# Side-chain chemistry at an antibody interface with a tetracyclin repressor-like protein

This site poses a mixed chemical problem: its helices place nonpolar side chains, which favor burial, beside arginines, whose charges are costly to remove from water. The target is a tetracyclin repressor-like C-terminal group 31 domain-containing protein from Micromonosporaceae, and the binder is an antibody Fv.

Target: MLDRWLSTGRARTLARYACLLEAVHRPELRPILDHGTVLRVQARDLLARAGAPDPRRQGDQFVAFVDGLLFDRLVGAGALSAPPAGSAESRADLRSAVRTLLRAFTGG

Starting design: VH: QVQLVQSGAEVKKPGSSVKVSCKASGGDSDFYVFHWVRQAPGQGLEWMGGIILILGTTDYNQRFKGRVTITADESTSTAYMELSSLRSEDTAVYYCARQDFFFMIPEDKEYWGQGTLVTVSS VL: DIVMTQTPLSLSVTPGQPASISCRSSQSVVDSDGNALLHWYLQKPGQSPQLLIYFLSNRASGVPDRFSGSGSGTDFTLKISRVEAEDVGVYYCMQALGGLMTFGQGTKLEIK

The prefixes H: and L: mark the antibody's heavy and light chains, each numbered sequentially; unprefixed residues belong to the target. All structures and outcomes are computed, without experimental confirmation. Each step is compared with the baseline, the best design so far.

## 1. H:L55Y

The predicted grip of the H:L55Y variant on the target loosens sharply. The CDR-H2 leucine rests against L102, whereas the variant has no reliable pose. Tyrosine may be too bulky or polar here. The baseline stands.

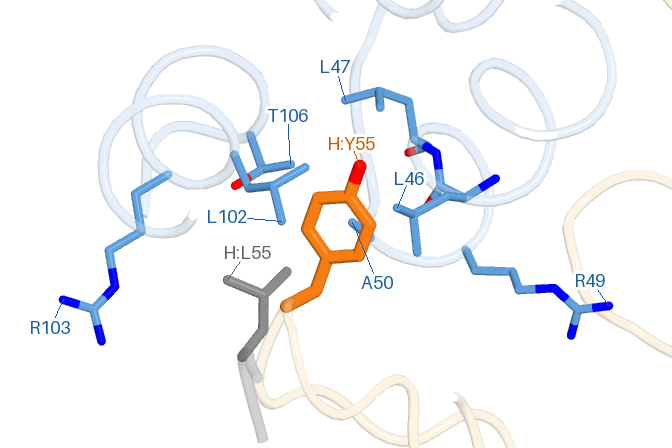
H:L55Y overlaid on the baseline pose near A50 and L102, with the old side chain gray, the new one orange and target residues blue. Throughout, dashed lines are the polar contacts of just the one model drawn; the text counts only contacts that most of the models share.

## 2. H:D28W, H:F31E, H:F101K

Together, H:D28W, H:F31E and H:F101K greatly reduce predicted binding. In CDR-H1, H:D28 pairs with R4 and H:F31 touches V98; in CDR-H3, H:F101 lies against Q42. Losing a salt bridge and putting charges at packing positions could both hurt, but the variant's placement is uncertain. None is kept.

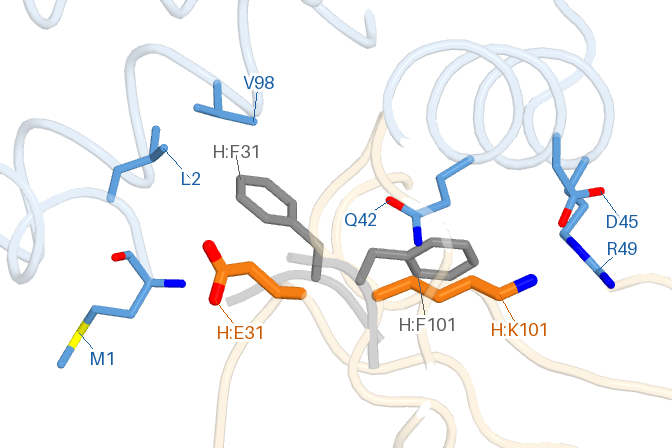
H:F31E and H:F101K overlaid on the baseline pose near Q42 and V98.

## 3. H:D28K

In the H:D28K variant, modelled recognition is far poorer than in the baseline. Aspartate makes a backbone hydrogen bond with M1 and a salt bridge with R4. Lysine yields no dependable pose, plausibly because it repels that arginine. Aspartate stays.

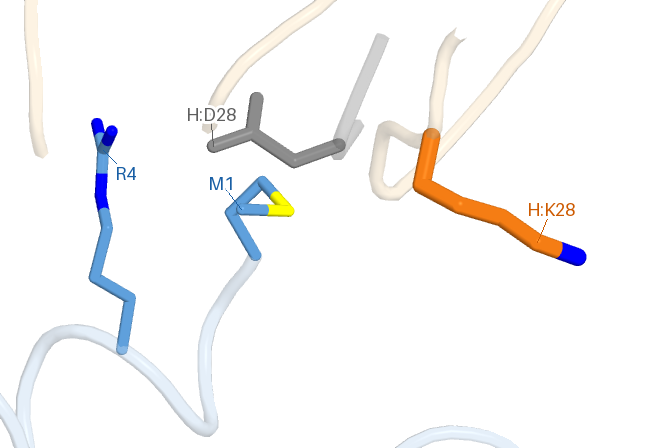
H:D28K beside M1 and R4.

## 4. H:F31Y, H:F103L, H:D108L

The combination of H:F31Y, H:F103L and H:D108L is expected to strengthen binding. Position H:31 shifts from V98 to L46, while H:103 in CDR-H3 keeps F62 and exchanges A43 and L46 for L2 and V98. Position H:108 loses its charge and still only grazes Q42, and L:D33 stops packing against R56. The exchange of nonpolar partners may improve the fit, though no mutation is isolated. All three enter the baseline.

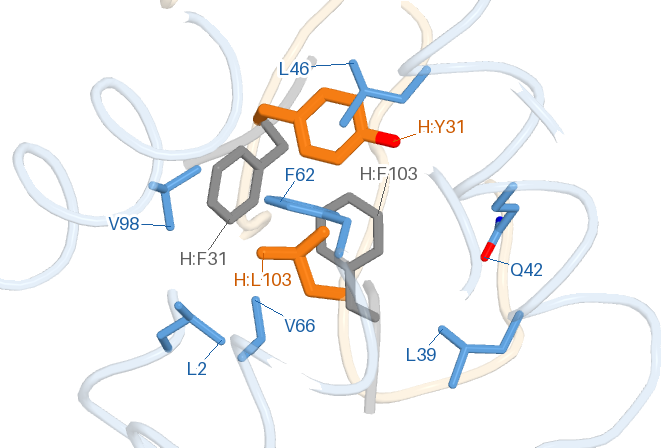
H:F103L and H:F31Y among L2, L46, F62 and V98.

## 5. H:D30V, H:Q99W, H:I105Q

For predicted binding, the set H:D30V, H:Q99W and H:I105Q is very harmful. H:D30 in CDR-H1 hydrogen-bonds to the backbone of M1 and L2, which a valine side chain cannot do. In CDR-H3, H:I105 leans on W5 and H:Q99 brushes R49. The variant cannot be placed reliably; lost bonds, weaker packing or added bulk may be responsible. It is discarded.

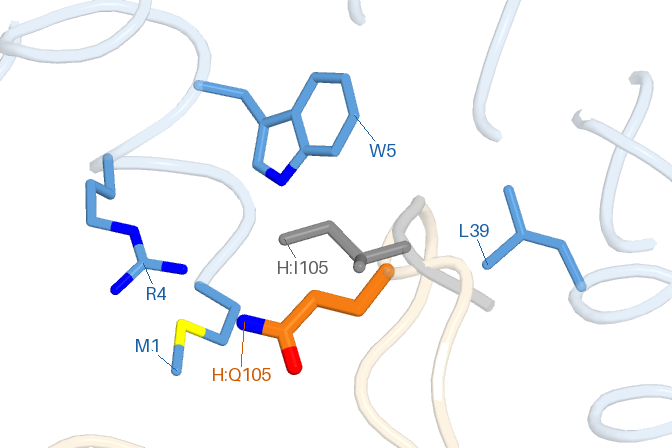
H:I105Q near W5 and L39.

## 6. L:A96Q, L:G99D, L:M101N

The CDR-L3 mutations L:A96Q, L:G99D and L:M101N make for an essentially unchanged binder in prediction. Position L:96 still skims D45 and R49, L:99 loses its marginal contact with R49, and L:101 goes from grazing that arginine to hydrogen-bonding with it. H:D59 also gains a salt bridge to R49, but losses elsewhere at V41 and Q42 may offset these gains. The baseline is retained.

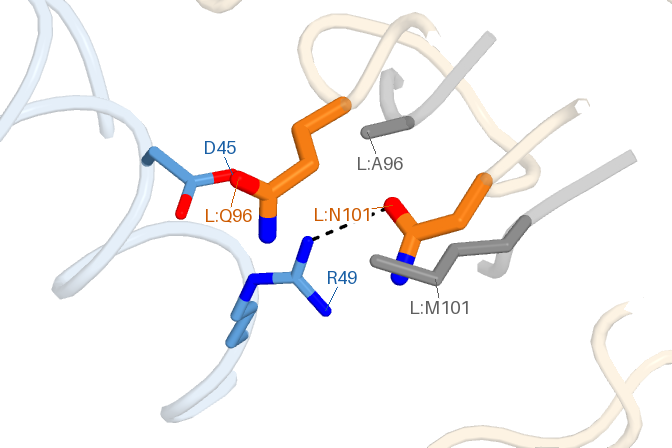
L:A96Q and L:M101N beside D45 and R49.

## 7. H:P106N

The computed grip of the H:P106N variant tightens greatly. Proline in CDR-H3 sits against V38 and L39; asparagine keeps the V38 contact and hydrogen-bonds to its backbone. Elsewhere, H:D30 gains a salt bridge with R91 while releasing L2, and H:Y31 moves from L46 to L2. A polar partner for the backbone near the start of a helix, perhaps with a freer loop, may explain the gain. This variant becomes the baseline.

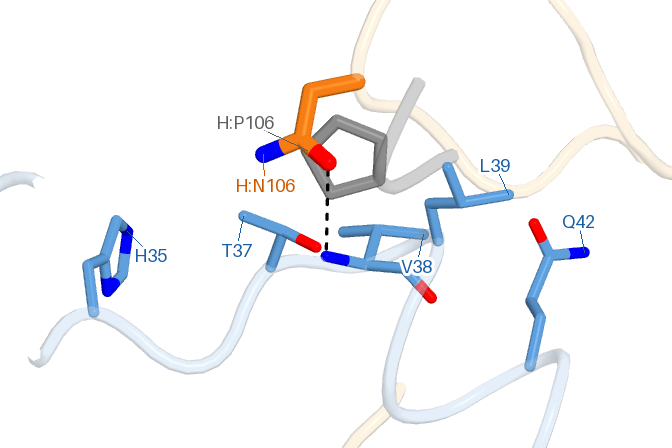
H:P106N near T37, V38 and L39.

## 8. H:Y31L, H:F102S, H:M104P

Jointly, H:Y31L, H:F102S and H:M104P reduce modelled binding. H:F102 in CDR-H3 nestles among L2, L39, F62 and V66, whereas serine makes no lasting contact. Position H:31 trades M1, L2, R95 and V98 for L46 and F62. Proline at H:104 keeps W5 and reaches L70 but gives up R4, G9 and R12. Reduced packing is a plausible cause, and the set is dropped.

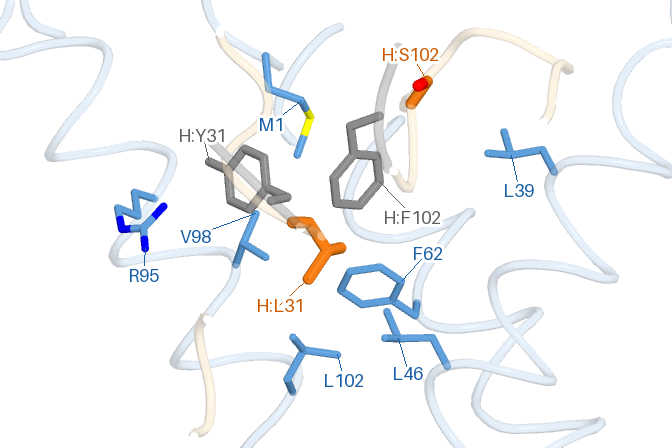
H:Y31L and H:F102S among L39, L46, F62 and V98.

## 9. H:L53D, H:I54Q, L:F55L

With H:L53D, H:I54Q and L:F55L, predicted recognition is poorer than in the baseline. In CDR-H2, H:I54 covers R95, V98 and R99, while glutamine scarcely reaches R99. Aspartate at H:53 loses leucine's faint R95 contact and forms no salt bridge. In CDR-L2, position L:55 retains V38 and V41 but loses Q42. Thinner nonpolar coverage probably contributes, and none is carried forward.

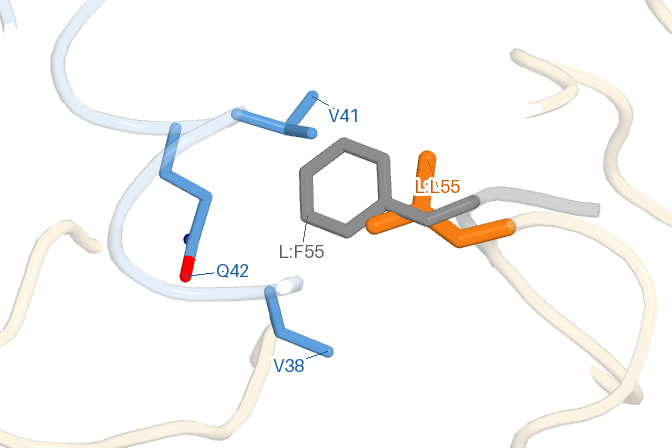
L:F55L beside V38, V41 and Q42.

## 10. H:F101H, H:F102L, H:M104P

The set H:F101H, H:F102L and H:M104P is expected to weaken binding. Histidine keeps L46 but loses Q42. Leucine holds F62 and adds V98, yet releases M1, L2, L39 and V66. Proline retains packing with only R4 and W5, adding a backbone hydrogen bond to R12. These smaller side chains may fill the site less well. The baseline stands.

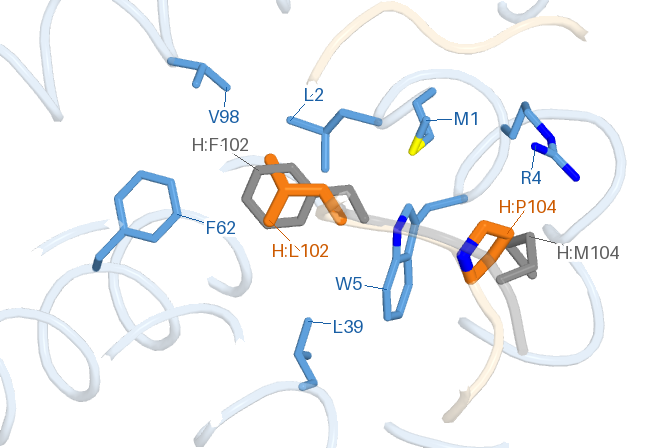
H:F102L and H:M104P near R4, W5, F62 and V98.

## 11. H:D30Y, H:F102Y, L:D31G

For computed binding, combining H:D30Y, H:F102Y and L:D31G is severely harmful. It removes the acids that pair with R91 (H:D30) and R44 (L:D31, in CDR-L1), and adds a hydroxyl to a ring with nonpolar neighbors. Any of these could matter, and no trustworthy pose emerges. The variant is set aside.

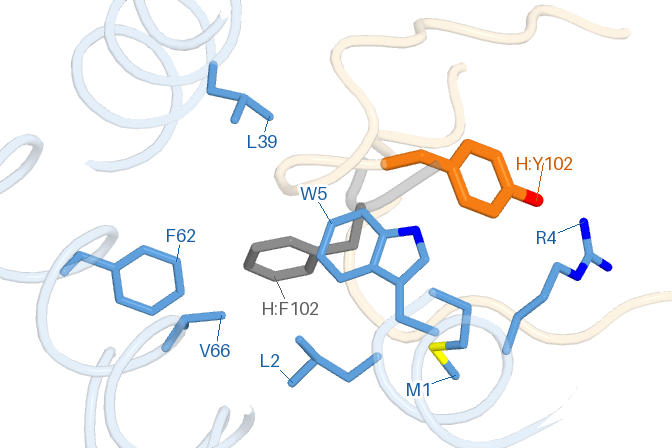
H:F102Y among L2, L39, F62 and V66.

## 12. H:F102Y, H:L108S, L:D33Q

H:F102Y, H:L108S and L:D33Q make for a far worse predicted binder. H:L108 only brushes V38 and Q42, but L:D33 forms salt bridges with R44 and R56 that neutral glutamine cannot replace. The pose is again unresolved. Both H:F102Y variants also lose a CDR-L1 acid, so the hydroxyl's own effect remains unknown. Nothing is kept.

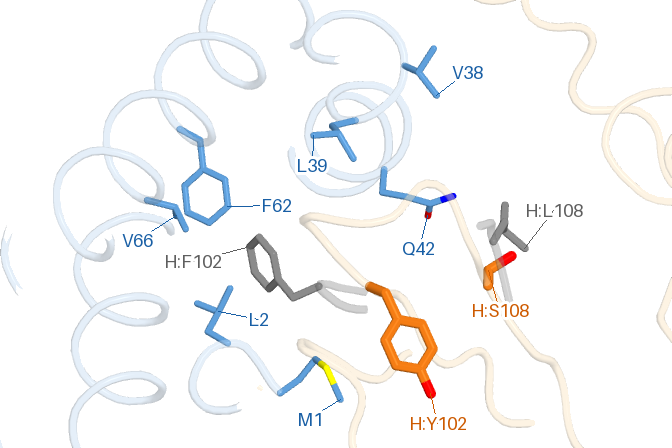
H:F102Y and H:L108S near V38, Q42, F62 and V66.

## 13. H:F102S

The modelled grip of the H:F102S variant loosens. Phenylalanine's packing with L2, L39, F62 and V66 gives way to glancing contacts with W5 and L39, and H:D30 loses its R91 salt bridge. In this background, removing the ring appears to leave nonpolar surface poorly covered. The baseline is unchanged.

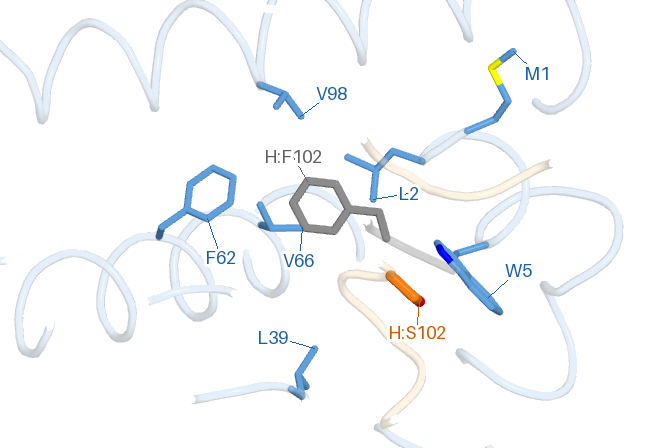
H:F102S near W5, L39, F62 and V66.

## 14. H:N106D

H:N106D leaves predicted binding about as it was. Asparagine hydrogen-bonds to the V38 backbone; aspartate extends this to T37 and L39 and also touches G36. The cost of desolvating a charge may cancel the extra bonds. Asparagine stays.

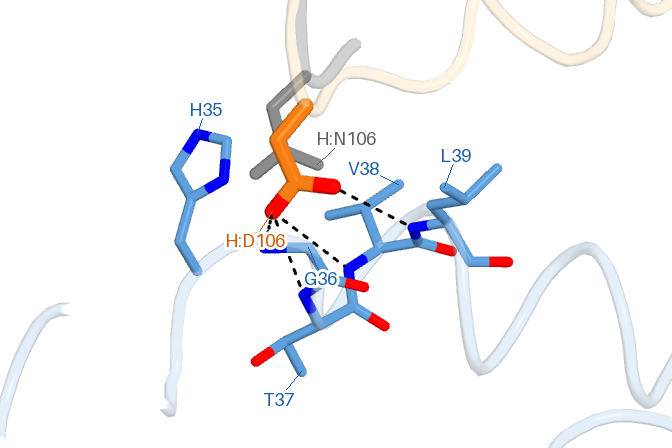
H:N106D beside G36, T37, V38 and L39.

## 15. H:Y31I, H:F102N, L:M101D

With H:Y31I, H:F102N and L:M101D, computed recognition improves over the baseline. Isoleucine keeps V98 and trades M1, L2 and R95 for L46 and F62, while L:D101 turns a faint R49 contact into a salt bridge. Asparagine merely skims M1, W5 and L39, but neighboring H:F101 gains L39 and A43. Repacking and the new charge pair may compensate for the missing ring, although their contributions cannot be separated. All three are kept.

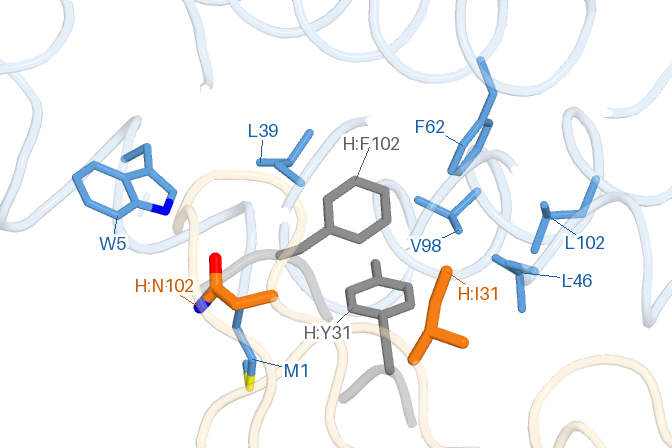
H:Y31I and H:F102N among L39, L46, F62 and V98.

## The best design and the target's preferences

The step 15 variant is best overall, with far better predicted binding than the start. It carries H:F31I, H:F102N, H:F103L, H:P106N, H:D108L and L:M101D.

Final design: VH: QVQLVQSGAEVKKPGSSVKVSCKASGGDSDIYVFHWVRQAPGQGLEWMGGIILILGTTDYNQRFKGRVTITADESTSTAYMELSSLRSEDTAVYYCARQDFNLMINELKEYWGQGTLVTVSS VL: DIVMTQTPLSLSVTPGQPASISCRSSQSVVDSDGNALLHWYLQKPGQSPQLLIYFLSNRASGVPDRFSGSGSGTDFTLKISRVEAEDVGVYYCMQALGGLDTFGQGTKLEIK

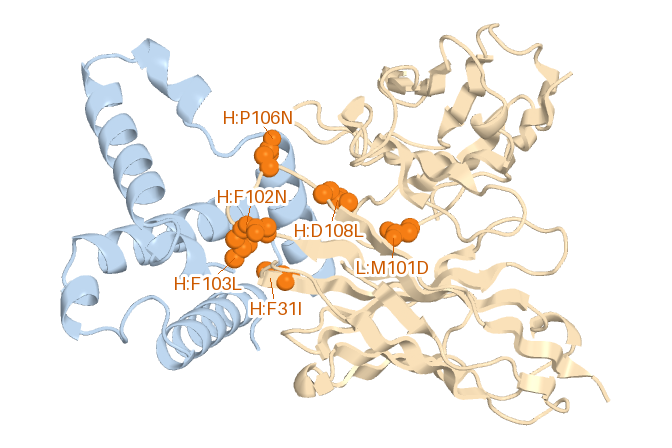
The final complex, with the target pale blue, the binder pale orange and side chains that differ from the start as orange spheres.

The predictions favor nonpolar side chains at H:31, H:101 and H:103, covering L39, L46, F62 and V98. Hydrophobic support comes from H:I54 and H:L55 along the helix bearing R99 and L102, H:M104 and H:I105 at W5, and L:F55 at V38 and V41. Around this core, they favor acids facing arginines: H:D28 with R4, L:D31 with R44, L:D33 with R44 and R56, and L:D101 with R49. At H:106, they prefer asparagine or aspartate, bonded to the target backbone.

The single mutations argue against lysine at H:28, tyrosine at H:55 and proline at H:106. Removing the H:102 ring appears costly without compensating changes, and tyrosine there is suspect, though tested only in combination.